Engineer: A tryptophan on a helix is the most distinctive residue of this site on phenylphosphate carboxylase subunit delta, from a Phycisphaerae bacterium.

The target sequence is: MDHDTAARIRLLCLDVDGVMTDGRLQLDADGREAKSFHIHDGLGIKLWQATGRQVAVITGRSSKPVRDRCQELGITLLADGQEKKWPAWNNILAKAGVSAEASAMIGDDLPDLPLIQAAGVGIAVANAVPEVKDMADLVTTRAGGDGAIREAIQLILTQTGEWKSLVQSFTSDLAEVPQS

The starting design, a 63-residue minibinder, is: SREEMISRLRDKIREARRARNRFSWAVREGDGGEEIAERLREFLEALAEAVEYAREVVRALRQ

The two are predicted to dock like this:
């Protein structure tokens, strides 16, 4: 991915199952779902948003853990319970005020293919099915639910030159500040 | 340099392919005629840019 392509990306679109999570369904005896999210992805998303960029979540499922995680991370562009991702994604682009070329899609499975093929950058997670990996622009080394989102964000922001200064903002409070 | 020109040509071809994919999916998904027309214009523009740049690369390689 070159600098100009990375610099265009203003919206990161995420699937939940297999991208924010490892893709396993965890159902208890009452049919309640639990989901496990990776904390490195959470900080990555916060850093992405600190650059003035946006995140959207598009999922066929609707669940409280997903809504709570989005609220926790400040993700307001959530399209859950979607039978078809293509119309939902176009609505998200309109709400975000960005073109398809200015978006990236991270996906893992066949329902993500239209978005992977149409976004400005298509990204497959390490656990993605072969068809998604074949059509993506890049494949992460980390799996969904295991830091793949963090990896993708770091890749893009490194190419734009923004990653280094974001990291430095965490070290500046520790260094050489005079104490009384 | 020659490497930079070839790399840029690859990027323009990639952009044209993605614009084609957006047009194709808009048709398959039954988007409105105005949306399909916009996607087609975007594809034709990206394709024209790739062709024009490819001609520049050919001219440079002949020198």

Analyst: All structures here are computed rather than measured, as is every verdict on whether a substitution strengthens binding, weakens it or leaves it alone. Each variant is compared with its parent, the best design so far. The model finds no definite placement for the starting design.

Engineer: What does R18Y do, in the binder's first helix?

Analyst: It is predicted to be deleterious and is dropped. Neither the arginine nor the tyrosine version settles convincingly on the target, so contacts cannot explain the difference.

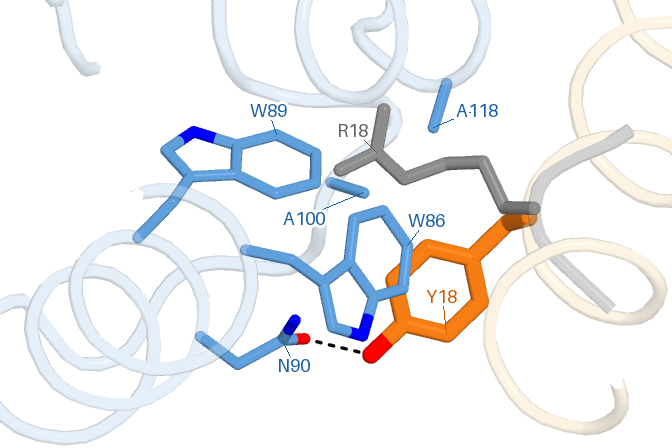
R18Y near target W86, W89, N90, A100 and A118, with the old binder laid onto the new pose, the old side chain gray, the new one orange and target residues blue. Dashes in these pictures mark polar contacts in a single prediction; the discussion ignores those that don't recur across predictions.

Engineer: And D31H, in a binder loop?

Analyst: That variant comes out behind in the prediction, so the starting design remains the parent. Histidine removes a negative charge, but without a reliable pose I cannot tie that to the target.

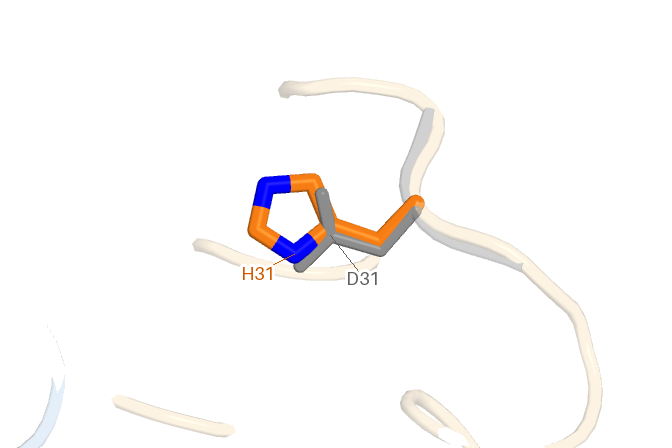
D31H, with the old binder laid onto the new pose and no target residue near enough to draw.

Engineer: What about R18K?

Analyst: Predicted binding is much stronger, and this becomes the parent. The binder now has a defined placement. Its K18 forms a salt bridge with target D137, hydrogen bonds to the target backbone at I116 and A119, and rests against A119. Arginine is also positive, so charge alone is not the explanation. Lysine's compact ammonium group probably fits among backbone carbonyls that suit neither a broad guanidinium group nor a tyrosine ring.

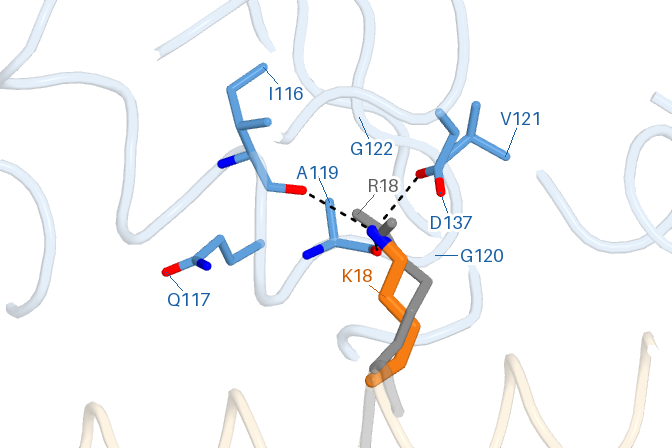
R18K with target I116, Q117, A119, G120, V121, G122 and D137.

Engineer: How does E15R fare, about a turn earlier on that helix?

Analyst: It is predicted to be beneficial and is carried forward. Binder E15 pairs with target R8 but lies near the like-charged target E101. Arginine reverses this, making a salt bridge with E101 while sitting close to R8's positive charge, and it lies against both. Salt bridges also appear from binder D11 to target R8 and from binder R17 to target D137, so the gain may reflect a better arrangement of charges across the patch.

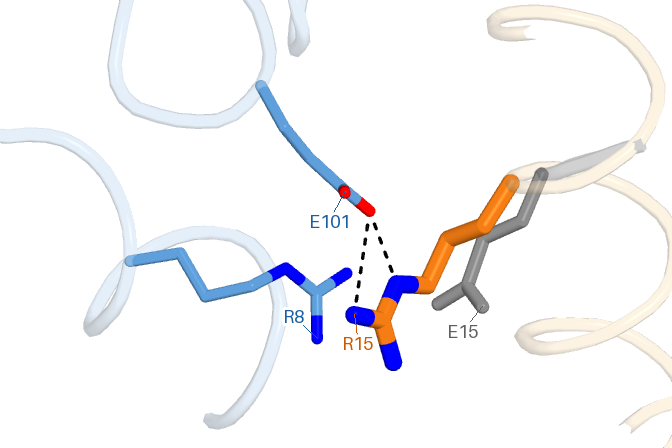
E15R with target R8 and E101.

Engineer: Suppose R14Y, R22H and A26S come together, all on the first helix.

Analyst: The variant comes out ahead in the prediction and becomes the parent. Binder R14 has a salt bridge with target D137 but sits near the positive target R8. Tyrosine keeps the hydrogen bond to the target's G120 backbone, hydrogen bonds to D137, and lies against target T5 and D137. Binder H22 retains the arginine's packing with target A100 and A118, loses its hydrogen bond to the A118 backbone, and adds contact with the target tryptophan, W86. Binder position 26 only grazes W86 as either alanine or serine.

Elsewhere, binder K18 shifts its packing from target A119 to G120 and D137, binder E29 loses a salt bridge with target K84, and binder R39 loses a hydrogen bond to target N90. Reduced repulsion and new packing may outweigh those losses, but no single substitution can take the credit.

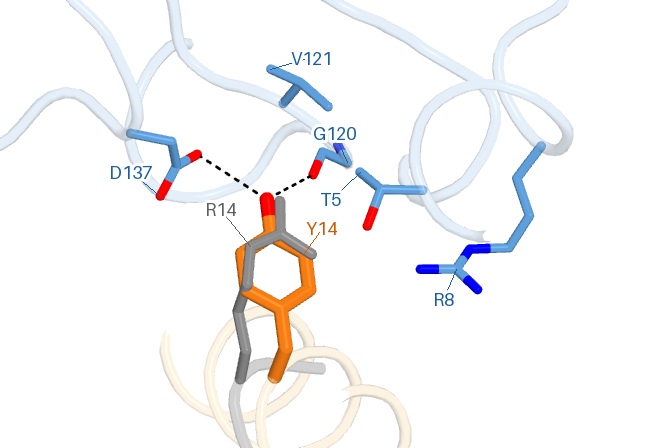
R14Y with target T5, R8, G120, V121 and D137.

Engineer: From there, what does S26I do?

Analyst: It makes the design far less likely to bind, by the model, so serine stays. Isoleucine presses against target W86, which serine only brushes. The added contact does not explain the loss by itself, though a bulky, branched side chain may crowd the helix's approach to the ring.

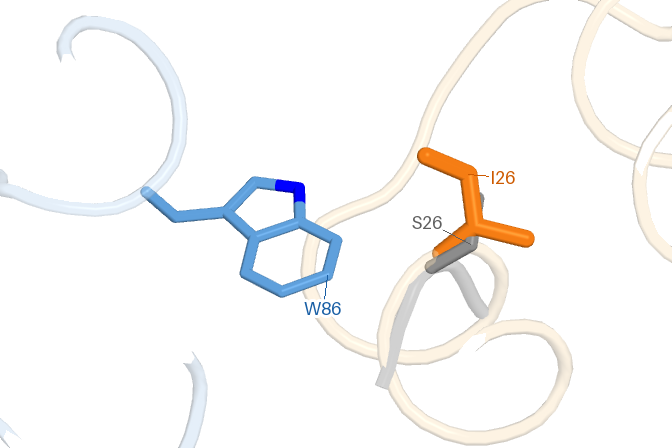
S26I with target W86.

Engineer: And W25Q, next door?

Analyst: Predicted binding is much weaker, and the parent stands. Binder W25 lies against target W86, P114 and Q117 and hydrogen bonds to Q117. Glutamine still touches W86 and P114 but no longer engages Q117. A flexible polar amide is probably a poor replacement for a broad ring against tryptophan and proline.

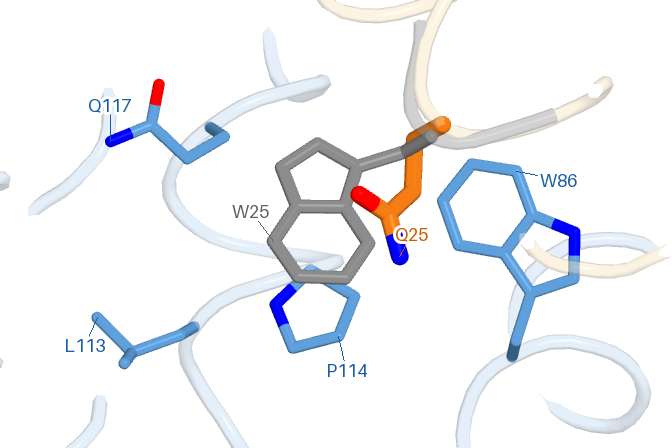
W25Q with target W86, L113, P114 and Q117.

Engineer: What happens with Y14I, S26T and E29K combined?

Analyst: The combination is predicted to be strongly deleterious and is discarded. In the parent, binder Y14 engages target T5, G120 and D137, while binder S26 skims target W86 and binder E29 leans on it. The variant has no dependable pose, and this result cannot apportion the blame.

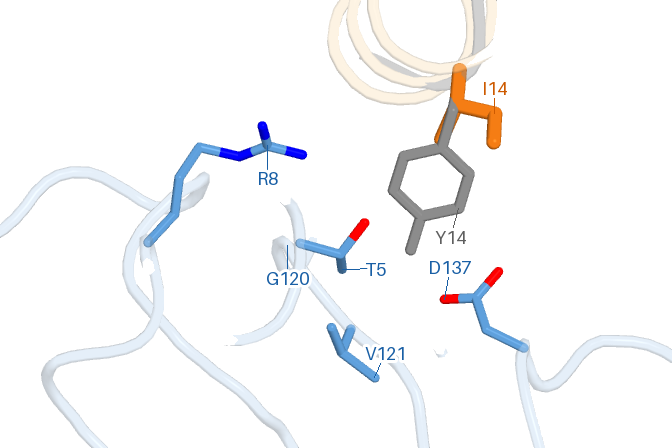
Y14I, with the variant laid onto the parent's pose near target T5, R8, G120, V121 and D137.

Engineer: And E29K alone?

Analyst: It falls far behind in the prediction, so glutamate stays. Binder E29 rests on target W86, but with lysine there the model cannot place the binder reliably. Repulsion from nearby target K84 is a plausible cause. This substitution could account for the preceding result, although that does not clear Y14I or S26T.

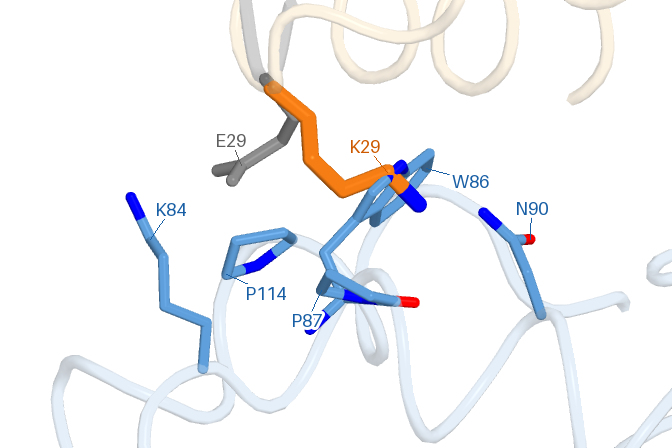
E29K, with the variant laid onto the parent's pose near target K84, W86, P87, N90 and P114.

Engineer: What about D11R, toward the helix's other end?

Analyst: Predicted binding is weaker, and D11 is retained. The binder's aspartate sits near the acidic target D2 and D4 but has a salt bridge with target R8. Arginine contacts D2 and gives up that bridge, while binder Y14 loses its packing against target T5. Pairing with R8 seems to be worth the acidic neighbours.

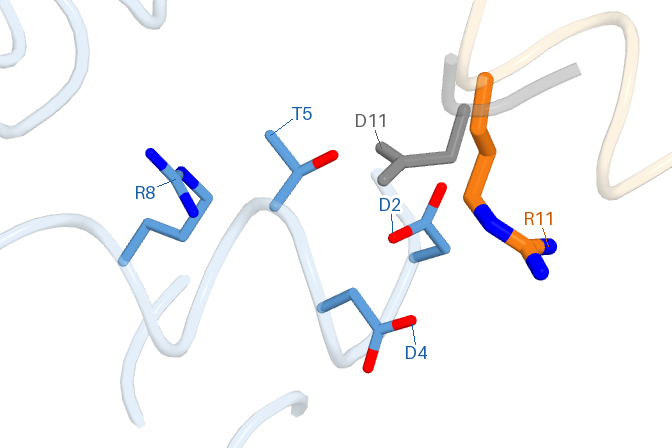
D11R with target D2, D4, T5 and R8.

Engineer: How does R15A compare with the parent?

Analyst: It is less likely to bind, by the model, and is set aside. Alanine hardly reaches target R8 and E101, so the arginine's packing and its salt bridge with E101 go. Relieving the repulsion with R8 apparently does not compensate.

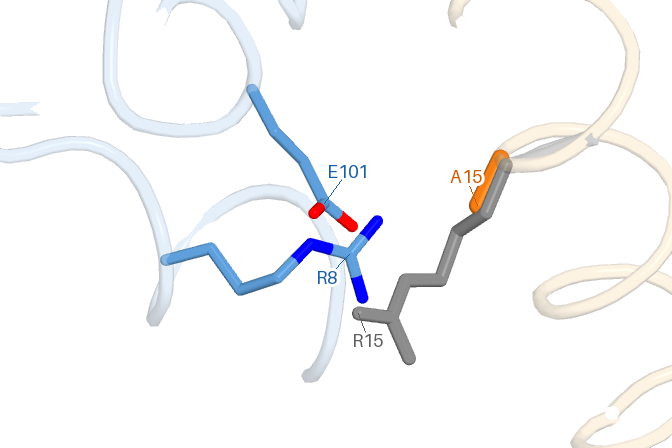
R15A with target R8 and E101.

Engineer: And R15G?

Analyst: This too is predicted to be deleterious, leaving arginine in place. Glycine makes no lasting contact with the target, though binder D11 gains a hydrogen bond to target T5. Losing the side chain's contacts is the likely cost, as with alanine, and glycine may also loosen the helix.

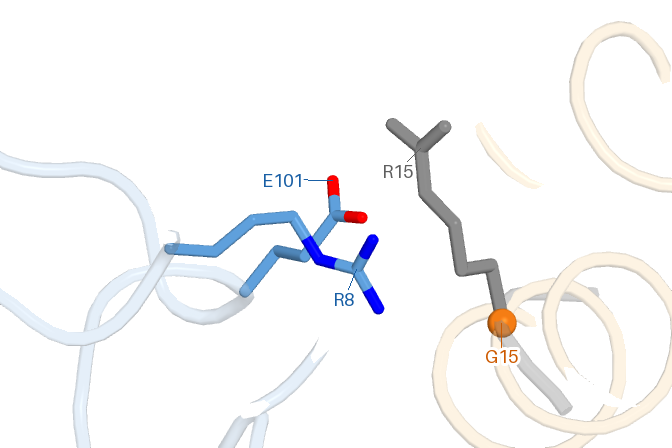
R15G with target R8 and E101.

Engineer: What does E29S do?

Analyst: It comes out behind in the prediction and is not kept. Serine touches target W86, as glutamate does, but packing is lost between binder R15 and target E101 and between binder K18 and target D137. Those distant changes suggest a shift in how the whole helix sits.

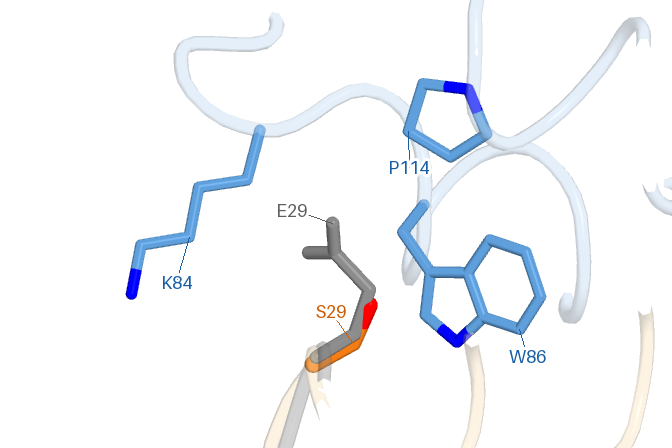
E29S with target K84, W86 and P114.

Engineer: How about W25A?

Analyst: Predicted binding is weaker, so tryptophan stays. Alanine keeps contact with target W86 but loses target P114 and Q117. Its neighbours step in, with binder R28 hydrogen bonding to Q117 and binder E29 reaching P114. That partial compensation may be why alanine costs less than glutamine.

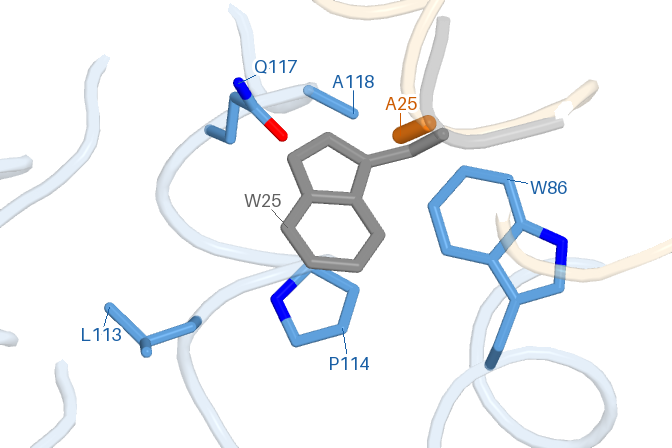
W25A with target W86, L113, P114, Q117 and A118.

Engineer: And W25R?

Analyst: By the model, that variant is far less likely to bind, and it is dropped. The tryptophan's contacts with target W86, P114 and Q117 give way to an uncertain placement of the whole binder. Arginine is large, but its charge and flexibility probably suit this largely nonpolar patch poorly.

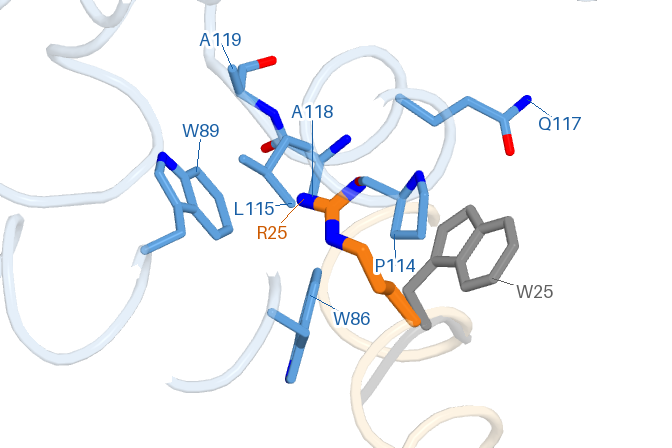
W25R, with the variant laid onto the parent's pose near target W86, W89, P114, L115, Q117, A118 and A119.

Engineer: What is the result for E29L?

Analyst: It is predicted to be deleterious, and the parent is unchanged. Leucine preserves the contact with target W86 and adds target P114, while binder K18 loses its packing against target D137. Since serine and leucine both trail glutamate, and lysine trails it by far, I infer a preference for negative charge near target K84, even though the parent has no salt bridge there.

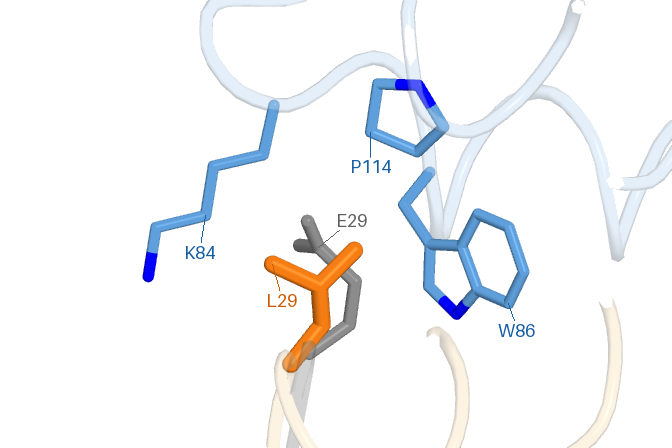
E29L with target K84, W86 and P114.

Engineer: What about D31M, in the loop?

Analyst: Predicted binding is much weaker, so aspartate remains. Binder D31 hydrogen bonds to target W86, whereas the methionine variant has no clear binding position. Methionine is a poor hydrogen bond acceptor, so it may remove an anchor at this end of the interface.

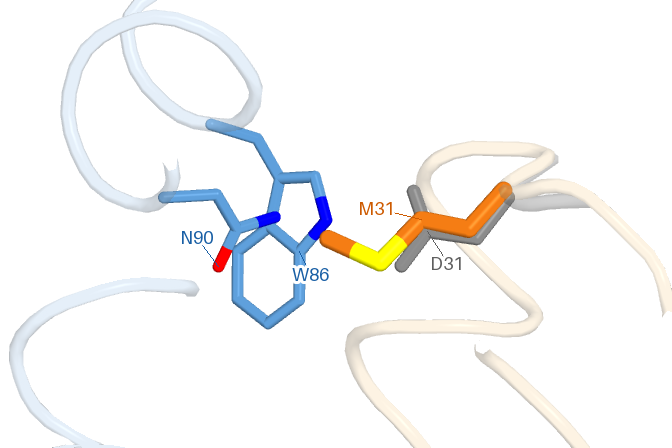
D31M, with the variant laid onto the parent's pose near target W86 and N90.

Engineer: And Y14M, W25I and S26K together?

Analyst: They come out far behind in the prediction and are not adopted. No trustworthy pose remains. The variant removes the binder rings that engage target D137 and W86, and puts a long, charged side chain where serine just skims W86. Any of these could contribute, and their effects cannot be separated.

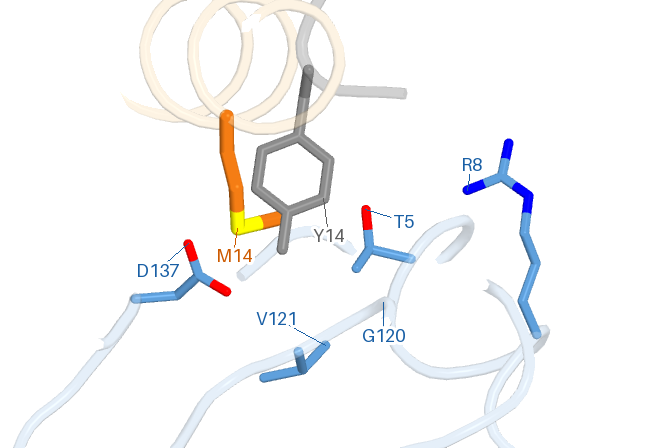
Y14M with target T5, R8, G120, V121 and D137.

Engineer: Which design is best overall?

Analyst: The one carrying R14Y, E15R, R18K, R22H and A26S. Its predicted binding is much stronger than the starting design's, and its interface is modelled with confidence.

Its sequence is: SREEMISRLRDKIYRARKARNHFSWSVREGDGGEEIAERLREFLEALAEAVEYAREVVRALRQ

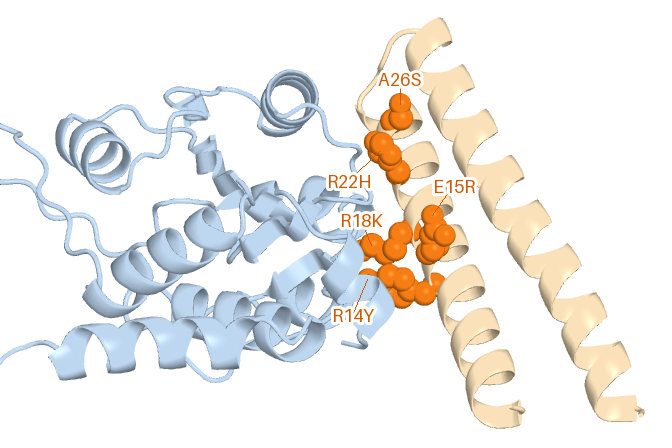
The whole final complex, with the target pale blue, the binder pale orange and side chains that differ from the start as orange spheres.

Engineer: So what does this target want from a binder?

Analyst: The predictions favor a helix running from the charged patch around target R8 to target W86. Near its middle, they favor lysine at binder position 18, pairing with target D137 and hydrogen bonding to the target backbone at I116, Q117 and A119. At the charged end, they favor aspartate at binder position 11 for target R8 and arginine at position 15 for target E101. At the other end, they favor binder W25 against target W86, P114 and Q117, supported on the binder by a small residue at 26, glutamate at 29 and a hydrogen-bonding aspartate at 31. Binder Y14, R17, N21 and H22 also line the interface, though no variant isolates their contributions.

The changes to avoid in the binder, by the model, are arginine or tyrosine at 18, positive charge at 11 or 29, a tiny or acidic residue at 15, bulk at 26, and loss of the tryptophan at 25 or the acids at 29 and 31. Extra hydrophobic contact around target W86 is not enough by itself to improve predicted binding.